Side-chain edits in a minibinder against ApaG

The target is the protein ApaG from Acidithiobacillus ferrooxidans. Its site consists mainly of beta strands, bordered by loops and a short helix.

Target sequence: MEDQPPTEIQISVETRYLPEQSSPEQEHFAFAYQITMQNNGPQTAQLLSRHWIITDAEGHVQEVKGPGVVGEQPTLQPGQRFRYTSGSVLSTPVGSMHGTFEWVSDTGESFVVPIPAFRLAAATVFH

Starting binder, 63 residues: MNEEFERDLPIMKYAFDKVISQLPEGYRVVQFPLVEENGEYYFIMIAEDKDGNIVELKRKLEL

This is the structural model for those sequences.
Amino acid sequence: MEDQPPTEIQISVETRYLPEQSSPEQEHFAFAYQITMQNNGPQTAQLLSRHWIITDAEGHVQEVKGPGVVGEQPTLQPGQRFRYTSGSVLSTPVGSMHGTFEWVSDTGESFVVPIPAFRLAAATVFH
Amino acid sequence: MNEEFERDLPIMKYAFDKVISQLPEGYRVVQFPLVEENGEYYFIMIAEDKDGNIVELKRKLEL
Repeated sequence: MEDQPPTEIQISVETRYLPEQSSPEQEHFAFAYQITMQNNGPQTAQLLSRHWIITDAEGHVQEVKGPGVVGEQPTLQPGQRFRYTSGSVLSTPVGSMHGTFEWVSDTGESFVVPIPAFRLAAATVFH
Repeated sequence: MNEEFERDLPIMKYAFDKVISQLPEGYRVVQFPLVEENGEYYFIMIAEDKDGNIVELKRKLEL
């Protein structure tokens, strides 16, 4: 049981600061990010749920849990990928996100894939 | 090539600007994914007030 390797889902993230959707004077800093999920394992797997932990520069934490990626529970065959774009709003110009995705393989076995921590940062002013 | 991200960004910005004014007072945005369901694209704004109450504003996009 514990000797069975889980399906290998690799997670990668690209981020972008959105200045026109932000309001620094009101302490609202909007960011977009693209999540890529690649099934590098031998088994087909379906995304069941997400758990995000969002932390700002003052240490305030927001948690988001829910089924799938809000309306999508993609099923990935070996070698397939799923990519989507999302965003978050922080109260500080810098923060971080991490979390987990819960999956189930075609054998019925559930497993949890970590989302590697990534930073969100407003653009640096250049002089 | 990250063409999909570059294609999605203008759509997200436009949808965000149109939807943000529909939030009830006292809510702040937590997440706003762009998602596909059955070949259709949706923008979803997930927001929370100080007491933990959640509102979702889901809008279908014509792309």

The binder meets the site chiefly through its first helix and first strand. All structures and binding effects described here come from computation rather than measurement. Each mutant is built on the best binder so far, called the working design, and compared with it. Edited residues always belong to the binder.

Problem 1. Helix residue K13 lies against target L18 and Q21, I20 makes no lasting contact, and second-strand I44 meets target V70. What do K13Q, I20K and I44Q do?

Solution. The mutant ranks better and becomes the working design. Q13 and Q44 keep the old contacts, Q13 adds a hydrogen bond to target Q21, and binder Q31 gains one to target R50. These bonds may explain the gain, though no edit is isolated.

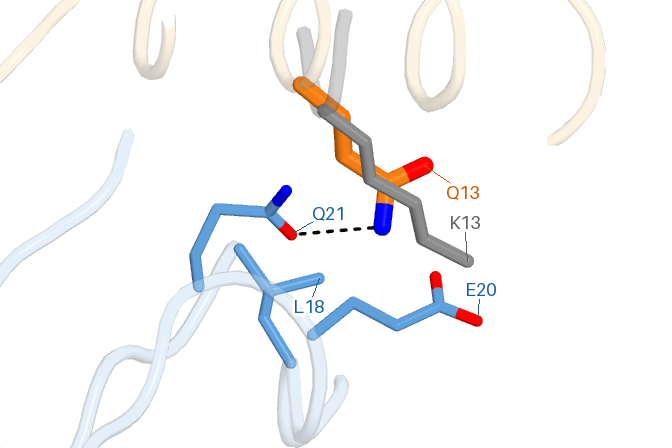
K13Q beside target L18, E20 and Q21, with the old side chain gray, the new one orange and target residues blue. The close-ups each come from a single predicted structure, whose polar contacts are dashed; the text follows the consensus of the predictions, so the two can differ.

Problem 2. In the helix, E4 forms salt bridges with target R81 and R83, Q13 hydrogen-bonds to target Q21, and F16 touches target Q21 and V89. How do E4W, Q13E and F16N fare?

Solution. Predicted binding is about unchanged, so the working design stays. W4 rests against target R83 without the bridges, E13 nears the like-charged target E20, and N16 hydrogen-bonds to target Q21. New contacts, including binder D8 with target T85, may offset the losses.

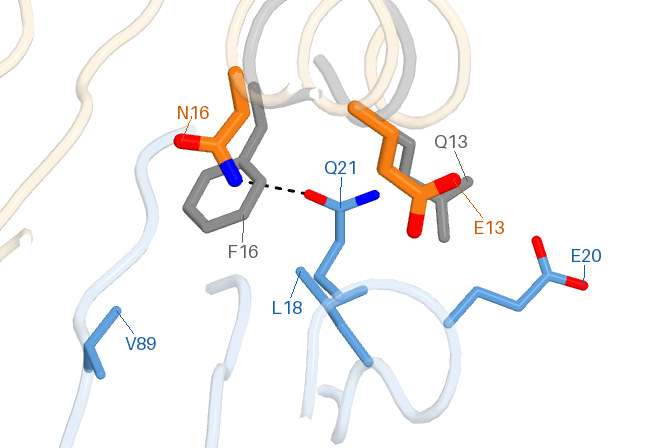
Q13E and F16N with target L18, E20, Q21 and V89.

Problem 3. Helix residue E6 pairs with target R16. In the first strand, Q31 hydrogen-bonds to target Y33 and R50, while F32 and L34 make backbone bonds to target G87 and T85. What follows from E6Y, Q31Y, F32H and L34W?

Solution. The mutant ranks far worse. It cannot be placed reliably on the target, so contacts offer no explanation. Bulkier side chains might disturb the strand pairing.

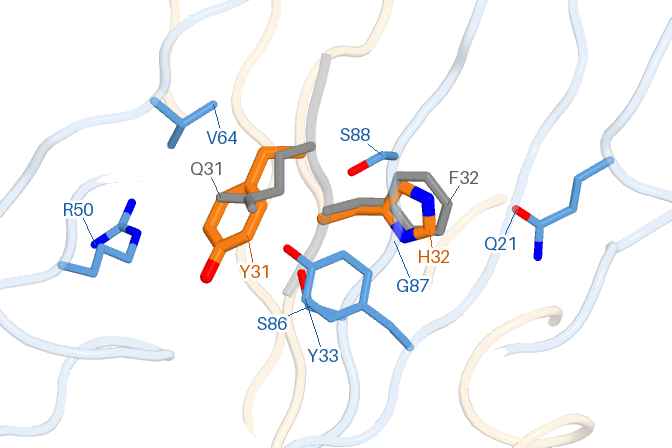
Q31Y and F32H with target Y33, R50, V64 and G87.

Problem 4. F16 touches target Q21 and V89. On the second strand, Q44 meets target V70, Y42 grazes it, and E48 grazes target Q62. What happens with F16L, Y42V, Q44W and E48N?

Solution. The combination is expected to reduce affinity greatly. N48 bonds to target Q62 and W44 still meets target V70, but L16 loses target V89 and V42 has no lasting contact. Binder Q31 also loses its bond to target R50, which may contribute.

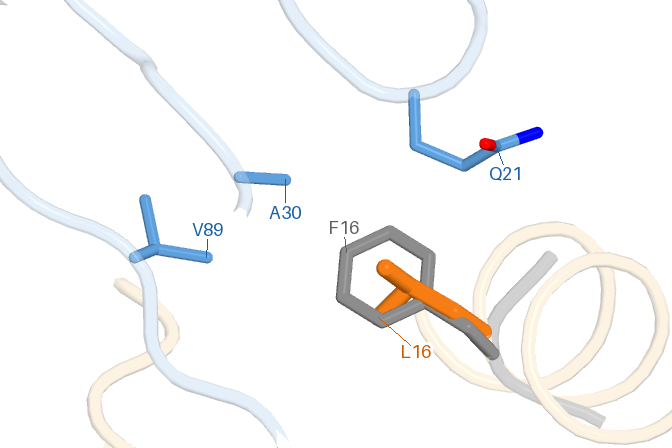
F16L with target Q21, A30 and V89.

Problem 5. Q13 bonds to target Q21. Along the first strand, V29 touches target V89, F32 touches target L18, G87 and S88, and E37 sits near target E72. What do Q13L, V29I, F32T and E37K change?

Solution. The ranking hardly moves, and the edits are not kept. I29 retains its contact, T32 preserves the backbone pairing, and K37 forms a salt bridge with target E72. That attraction may balance the lost aromatic ring and the hydrogen bond that L13 cannot make.

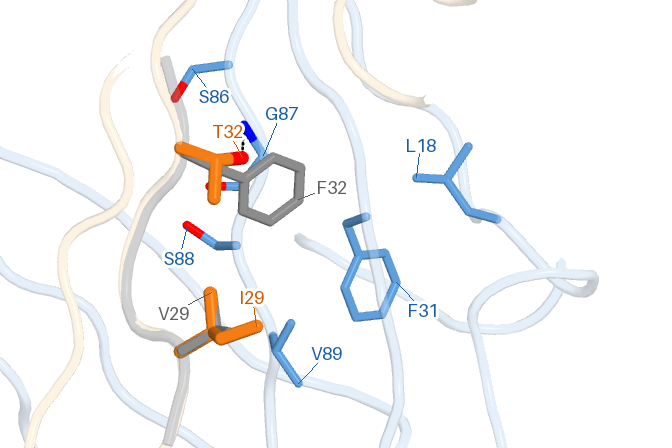
F32T and V29I with target L18, G87, S88 and V89.

Problem 6. F16 lies against target Q21 and V89, while F32 and L34 pair with the target backbone at G87 and T85. How do F16N, F32Y and L34T compare?

Solution. They are predicted to impair binding. The backbone bonds survive and Y32 hydrogen-bonds to target Q21, but N16 only skims that residue. Reduced nonpolar contact with target L18 and V89 is a possible cause, although F16N is tolerated in mutant 2.

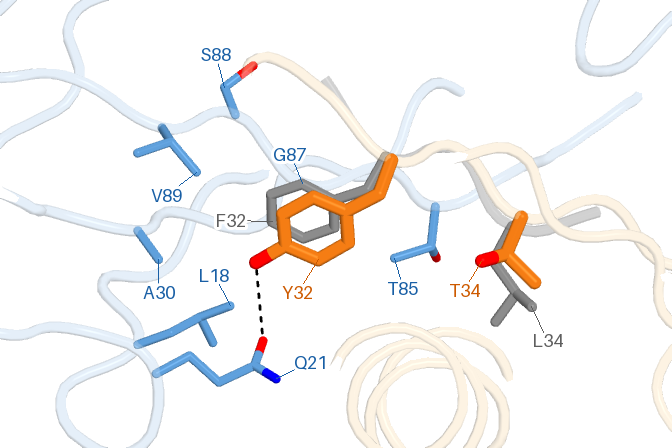
F32Y and L34T with target L18, Q21, T85 and G87.

Problem 7. Q13 bonds to target Q21, V29 touches target V89, and Q31 bonds to target Y33 and R50. What is the effect of Q13W, V29L and Q31F?

Solution. This mutant ranks far worse. W13 and L29 keep their neighbours, and binder F31 lies against target Y33, R50, W52 and V64, but the glutamine hydrogen bonds disappear. Aromatic contact seems a poor substitute here, probably more so at position 31, since other mutants lose the Q13 bond at little cost.

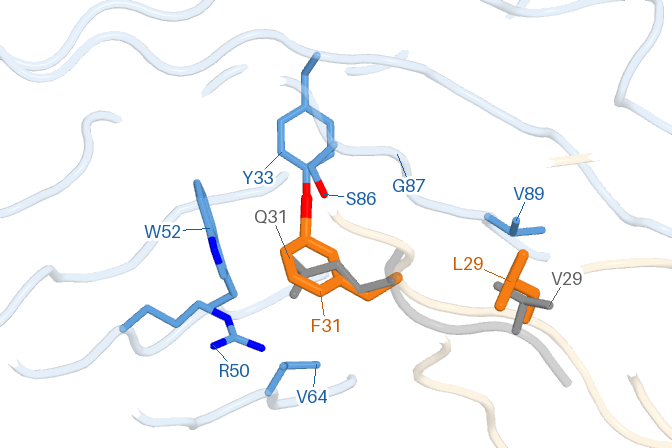
Q31F and V29L with target Y33, R50, W52, V64 and V89.

Problem 8. N2, ahead of the helix, bonds to target Q34, and Q13 to target Q21. V30 touches target Q62 and pairs with the backbone of target V89. What about N2D, Q13K and V30I?

Solution. Expected affinity stays level, and the working design stands. I30 behaves like valine, while K13 loses the hydrogen bond. D2 gains a salt bridge to target R83 but sits near target E14, so attraction and repulsion may cancel.

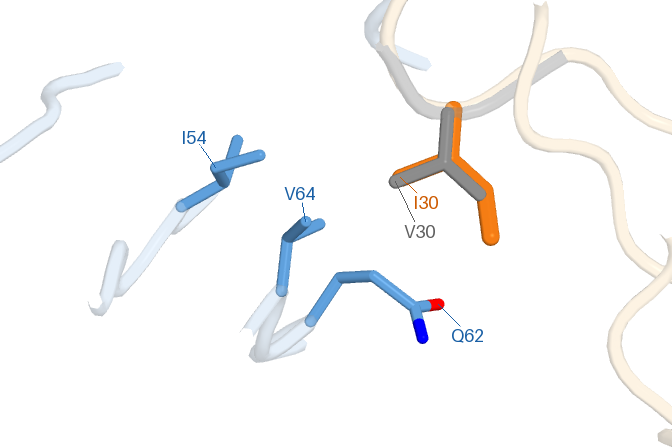
V30I with target I54, Q62 and V64.

Problem 9. Helix residue F5 nestles among target E14, T15, R16, A32, Y33, Q34 and T85. N2, V30 and E37 neighbour target Q34, Q62 and E72, respectively. How do N2S, F5W, V30N and E37K fare?

Solution. The set is expected to reduce affinity. S2 keeps its bond, W5 bonds to target E14 and K37 pairs with target E72. However, W5 loses target T85, N30 loses target Q62, and binder M12 leaves target A32. The larger ring may shift how the helix sits.

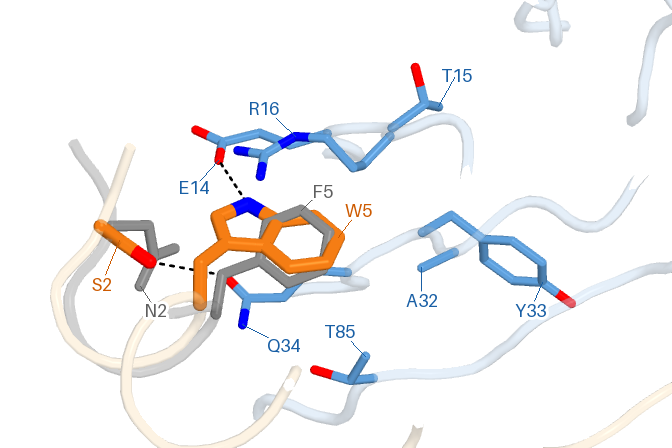
F5W and N2S with target E14, R16, A32, Q34 and T85.

Problem 10. M1 has no lasting contact, helix residue L9 touches target R16, Q13 bonds to target Q21, and E37 lies near target E72. What do M1Y, L9T, Q13T and E37Y do?

Solution. The mutant ranks about the same and is set aside. Y1 stays free, T9 makes only glancing contacts, and T13 touches target L18 and Q21 without bonding. Y37 meets target E72 without charge repulsion, perhaps compensating.

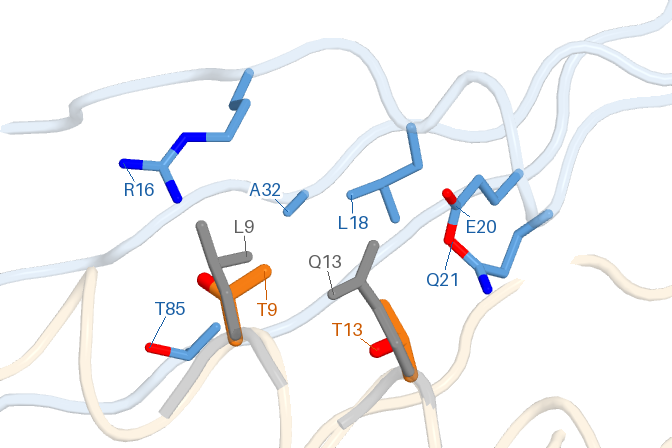
Q13T and L9T with target R16, L18, Q21 and A32.

Problem 11. E4 pairs with target R81 and R83. In the strands, R28 touches target H28, Q44 meets target V70, and I46 grazes target R50 and V64. What follows from E4T, R28Y, Q44Y and I46W?

Solution. Together they are predicted to impair binding. T4 lacks the salt bridges, Y28 only brushes target H28, and Y44 and W46 both meet target V70. Binder Q31 loses its bond to target R50, possibly through crowding by the new rings.

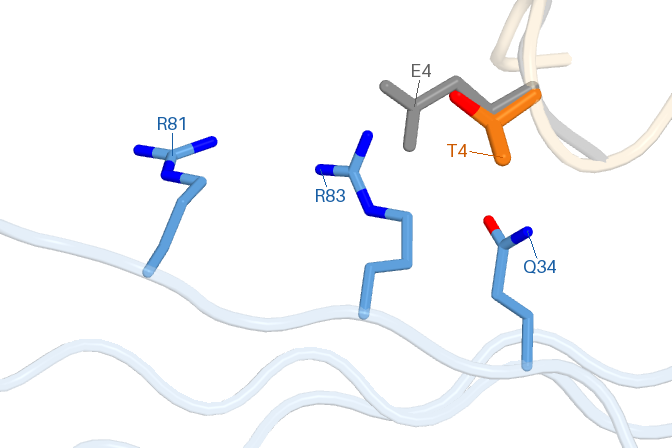
E4T with target Q34, R81 and R83.

Problem 12. In the first strand, R28 touches target H28, V29 meets target V89, and V35 fits among target V69, V70, E72 and F82. How do R28T, V29D and V35M compare?

Solution. They rank far worse. T28 grazes target Q62, D29 puts a charge against nonpolar target V89, and M35 retains only target V70. Binder L34 loses its backbone bond and binder Q31 its bond to target R50, suggesting a poorly seated strand.

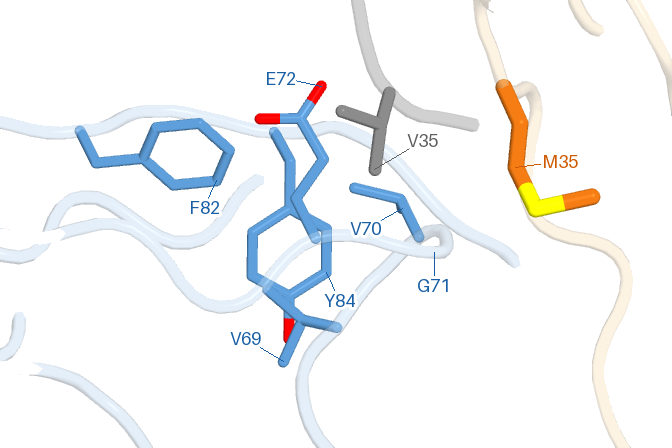
V35M with target V69, V70, E72 and F82.

Problem 13. M1 is free, Q13 bonds to target Q21, first-strand P33 rests on target V70, and E37 neighbours target E72. What happens with M1Q, Q13M, P33H and E37T?

Solution. The mutant ranks worse. H33 and T37 hydrogen-bond to target S86 and E72, Q1 grazes target E14, and M13 loses the glutamine's bond. Binder M12, F16 and V30 each lose contact with part of the site, which may outweigh the new bonds.

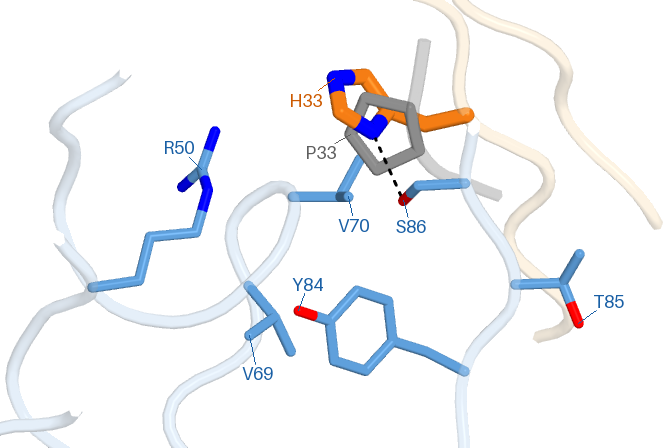
P33H with target R50, V70 and S86.

Problem 14. Helix residue M12 touches target A32, T85 and S86. R28 meets target H28, E37 lies near target E72, and E48 grazes target Q62. What do M12L, R28L, E37K and E48K do?

Solution. They are expected to enhance affinity, and all enter the working design. L12 sits against target A32 and S86, L28 skims target H28, K37 forms a salt bridge with target E72, and K48 hydrogen-bonds to target Q62. Replacing repulsion with attraction plausibly helps, but mutants 5 and 9 also carry E37K without a net gain.

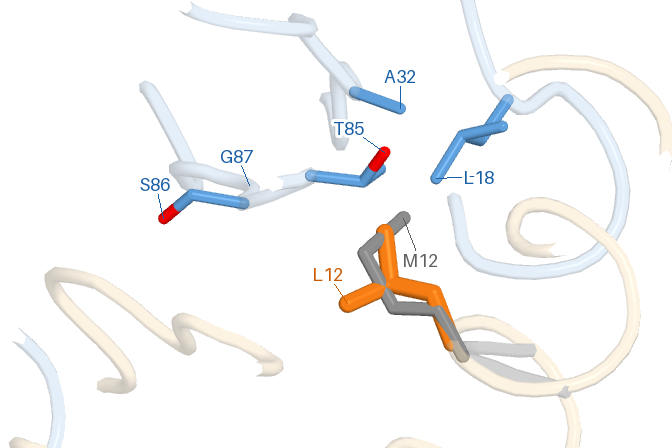
M12L with target A32, T85 and S86.

Problem 15. E6 forms a salt bridge with target R16, Y42 grazes target V70, and the binder's third-strand I54 has no lasting contact. How do E6R, Y42F and I54V fare?

Solution. The mutant is predicted to improve binding slightly and becomes the working design. R6 and V54 make no lasting contact, and F42 still grazes target V70. Binder M1 now touches target R16 and makes a backbone hydrogen bond to target E14, perhaps offsetting the lost bridge. The edited residues' own contacts do not explain the gain.

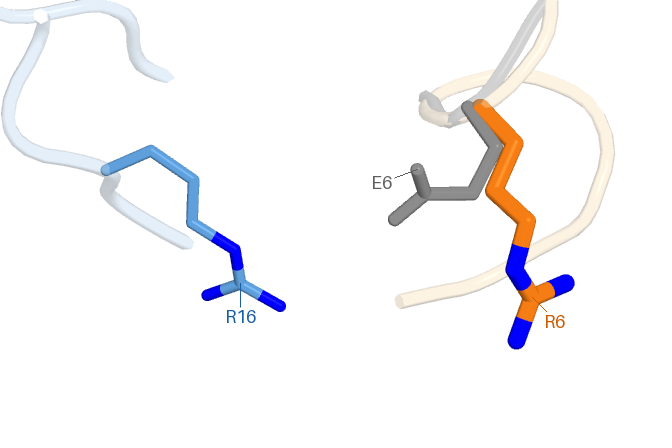
E6R with target R16.

Problem 16. Helix residue D17 bonds to target Q21, V30 contacts target Q62 and V89, and F32 lies along target G87 and S88. What is the effect of D17N, V30L and F32T?

Solution. Predicted binding is much the same, so the working design remains. N17 keeps the hydrogen bond, L30 reaches target V64, and T32 bonds to target S86 and G87. Preserved strand pairing and added polar contacts may make up for the missing ring.

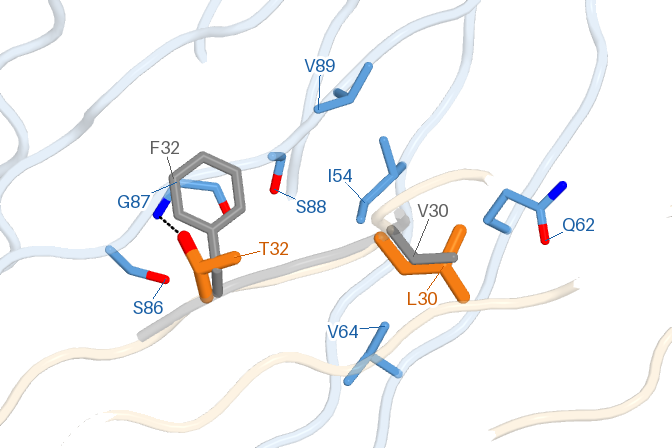
V30L and F32T with target Q62, V64, S86, G87 and S88.

The best design overall is mutant 15, which ranks far better than the start and has a confidently predicted interface. It carries E6R, M12L, K13Q, I20K, R28L, E37K, Y42F, I44Q, E48K and I54V.

Final sequence: MNEEFRRDLPILQYAFDKVKSQLPEGYLVVQFPLVEKNGEYFFQMIAKDKDGNVVELKRKLEL

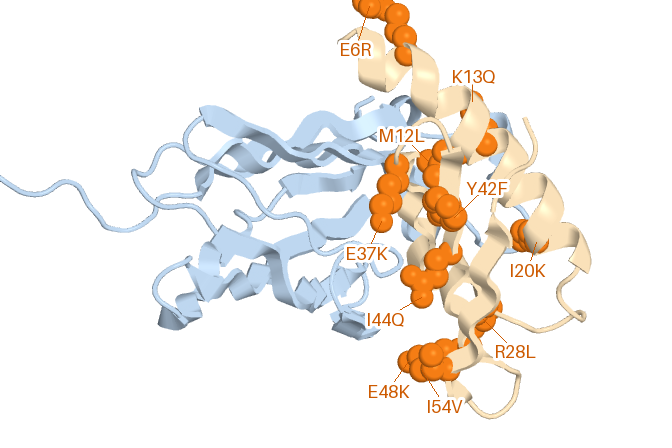
The final complex, with the target pale blue, the binder pale orange and side chains that differ from the start as orange spheres.

The predictions favor a binder whose first strand pairs with target V89, G87 and T85 through the backbone at positions 30, 32 and 34. Along that strand they favor a nonpolar residue at 29, glutamine at 31 for target Y33 and R50, proline at 33 and compact valine at 35. Position 32 accepts phenylalanine or threonine. In the helix, they favor phenylalanine at 5 and 16, leucine at 12, and polar residues facing target Q21 at 13 and 17, although 13 is tolerant. Lysines at 37 and 48 suit target E72 and Q62.

Because the edits come in groups, the warnings are inferences: avoid aromatic rings at 31, a negative charge at 29, and larger side chains at 5, 33, 35 and 44. Above all, the predictions favor keeping the strand seated, with the hydrogen bonds of binder Q31 intact.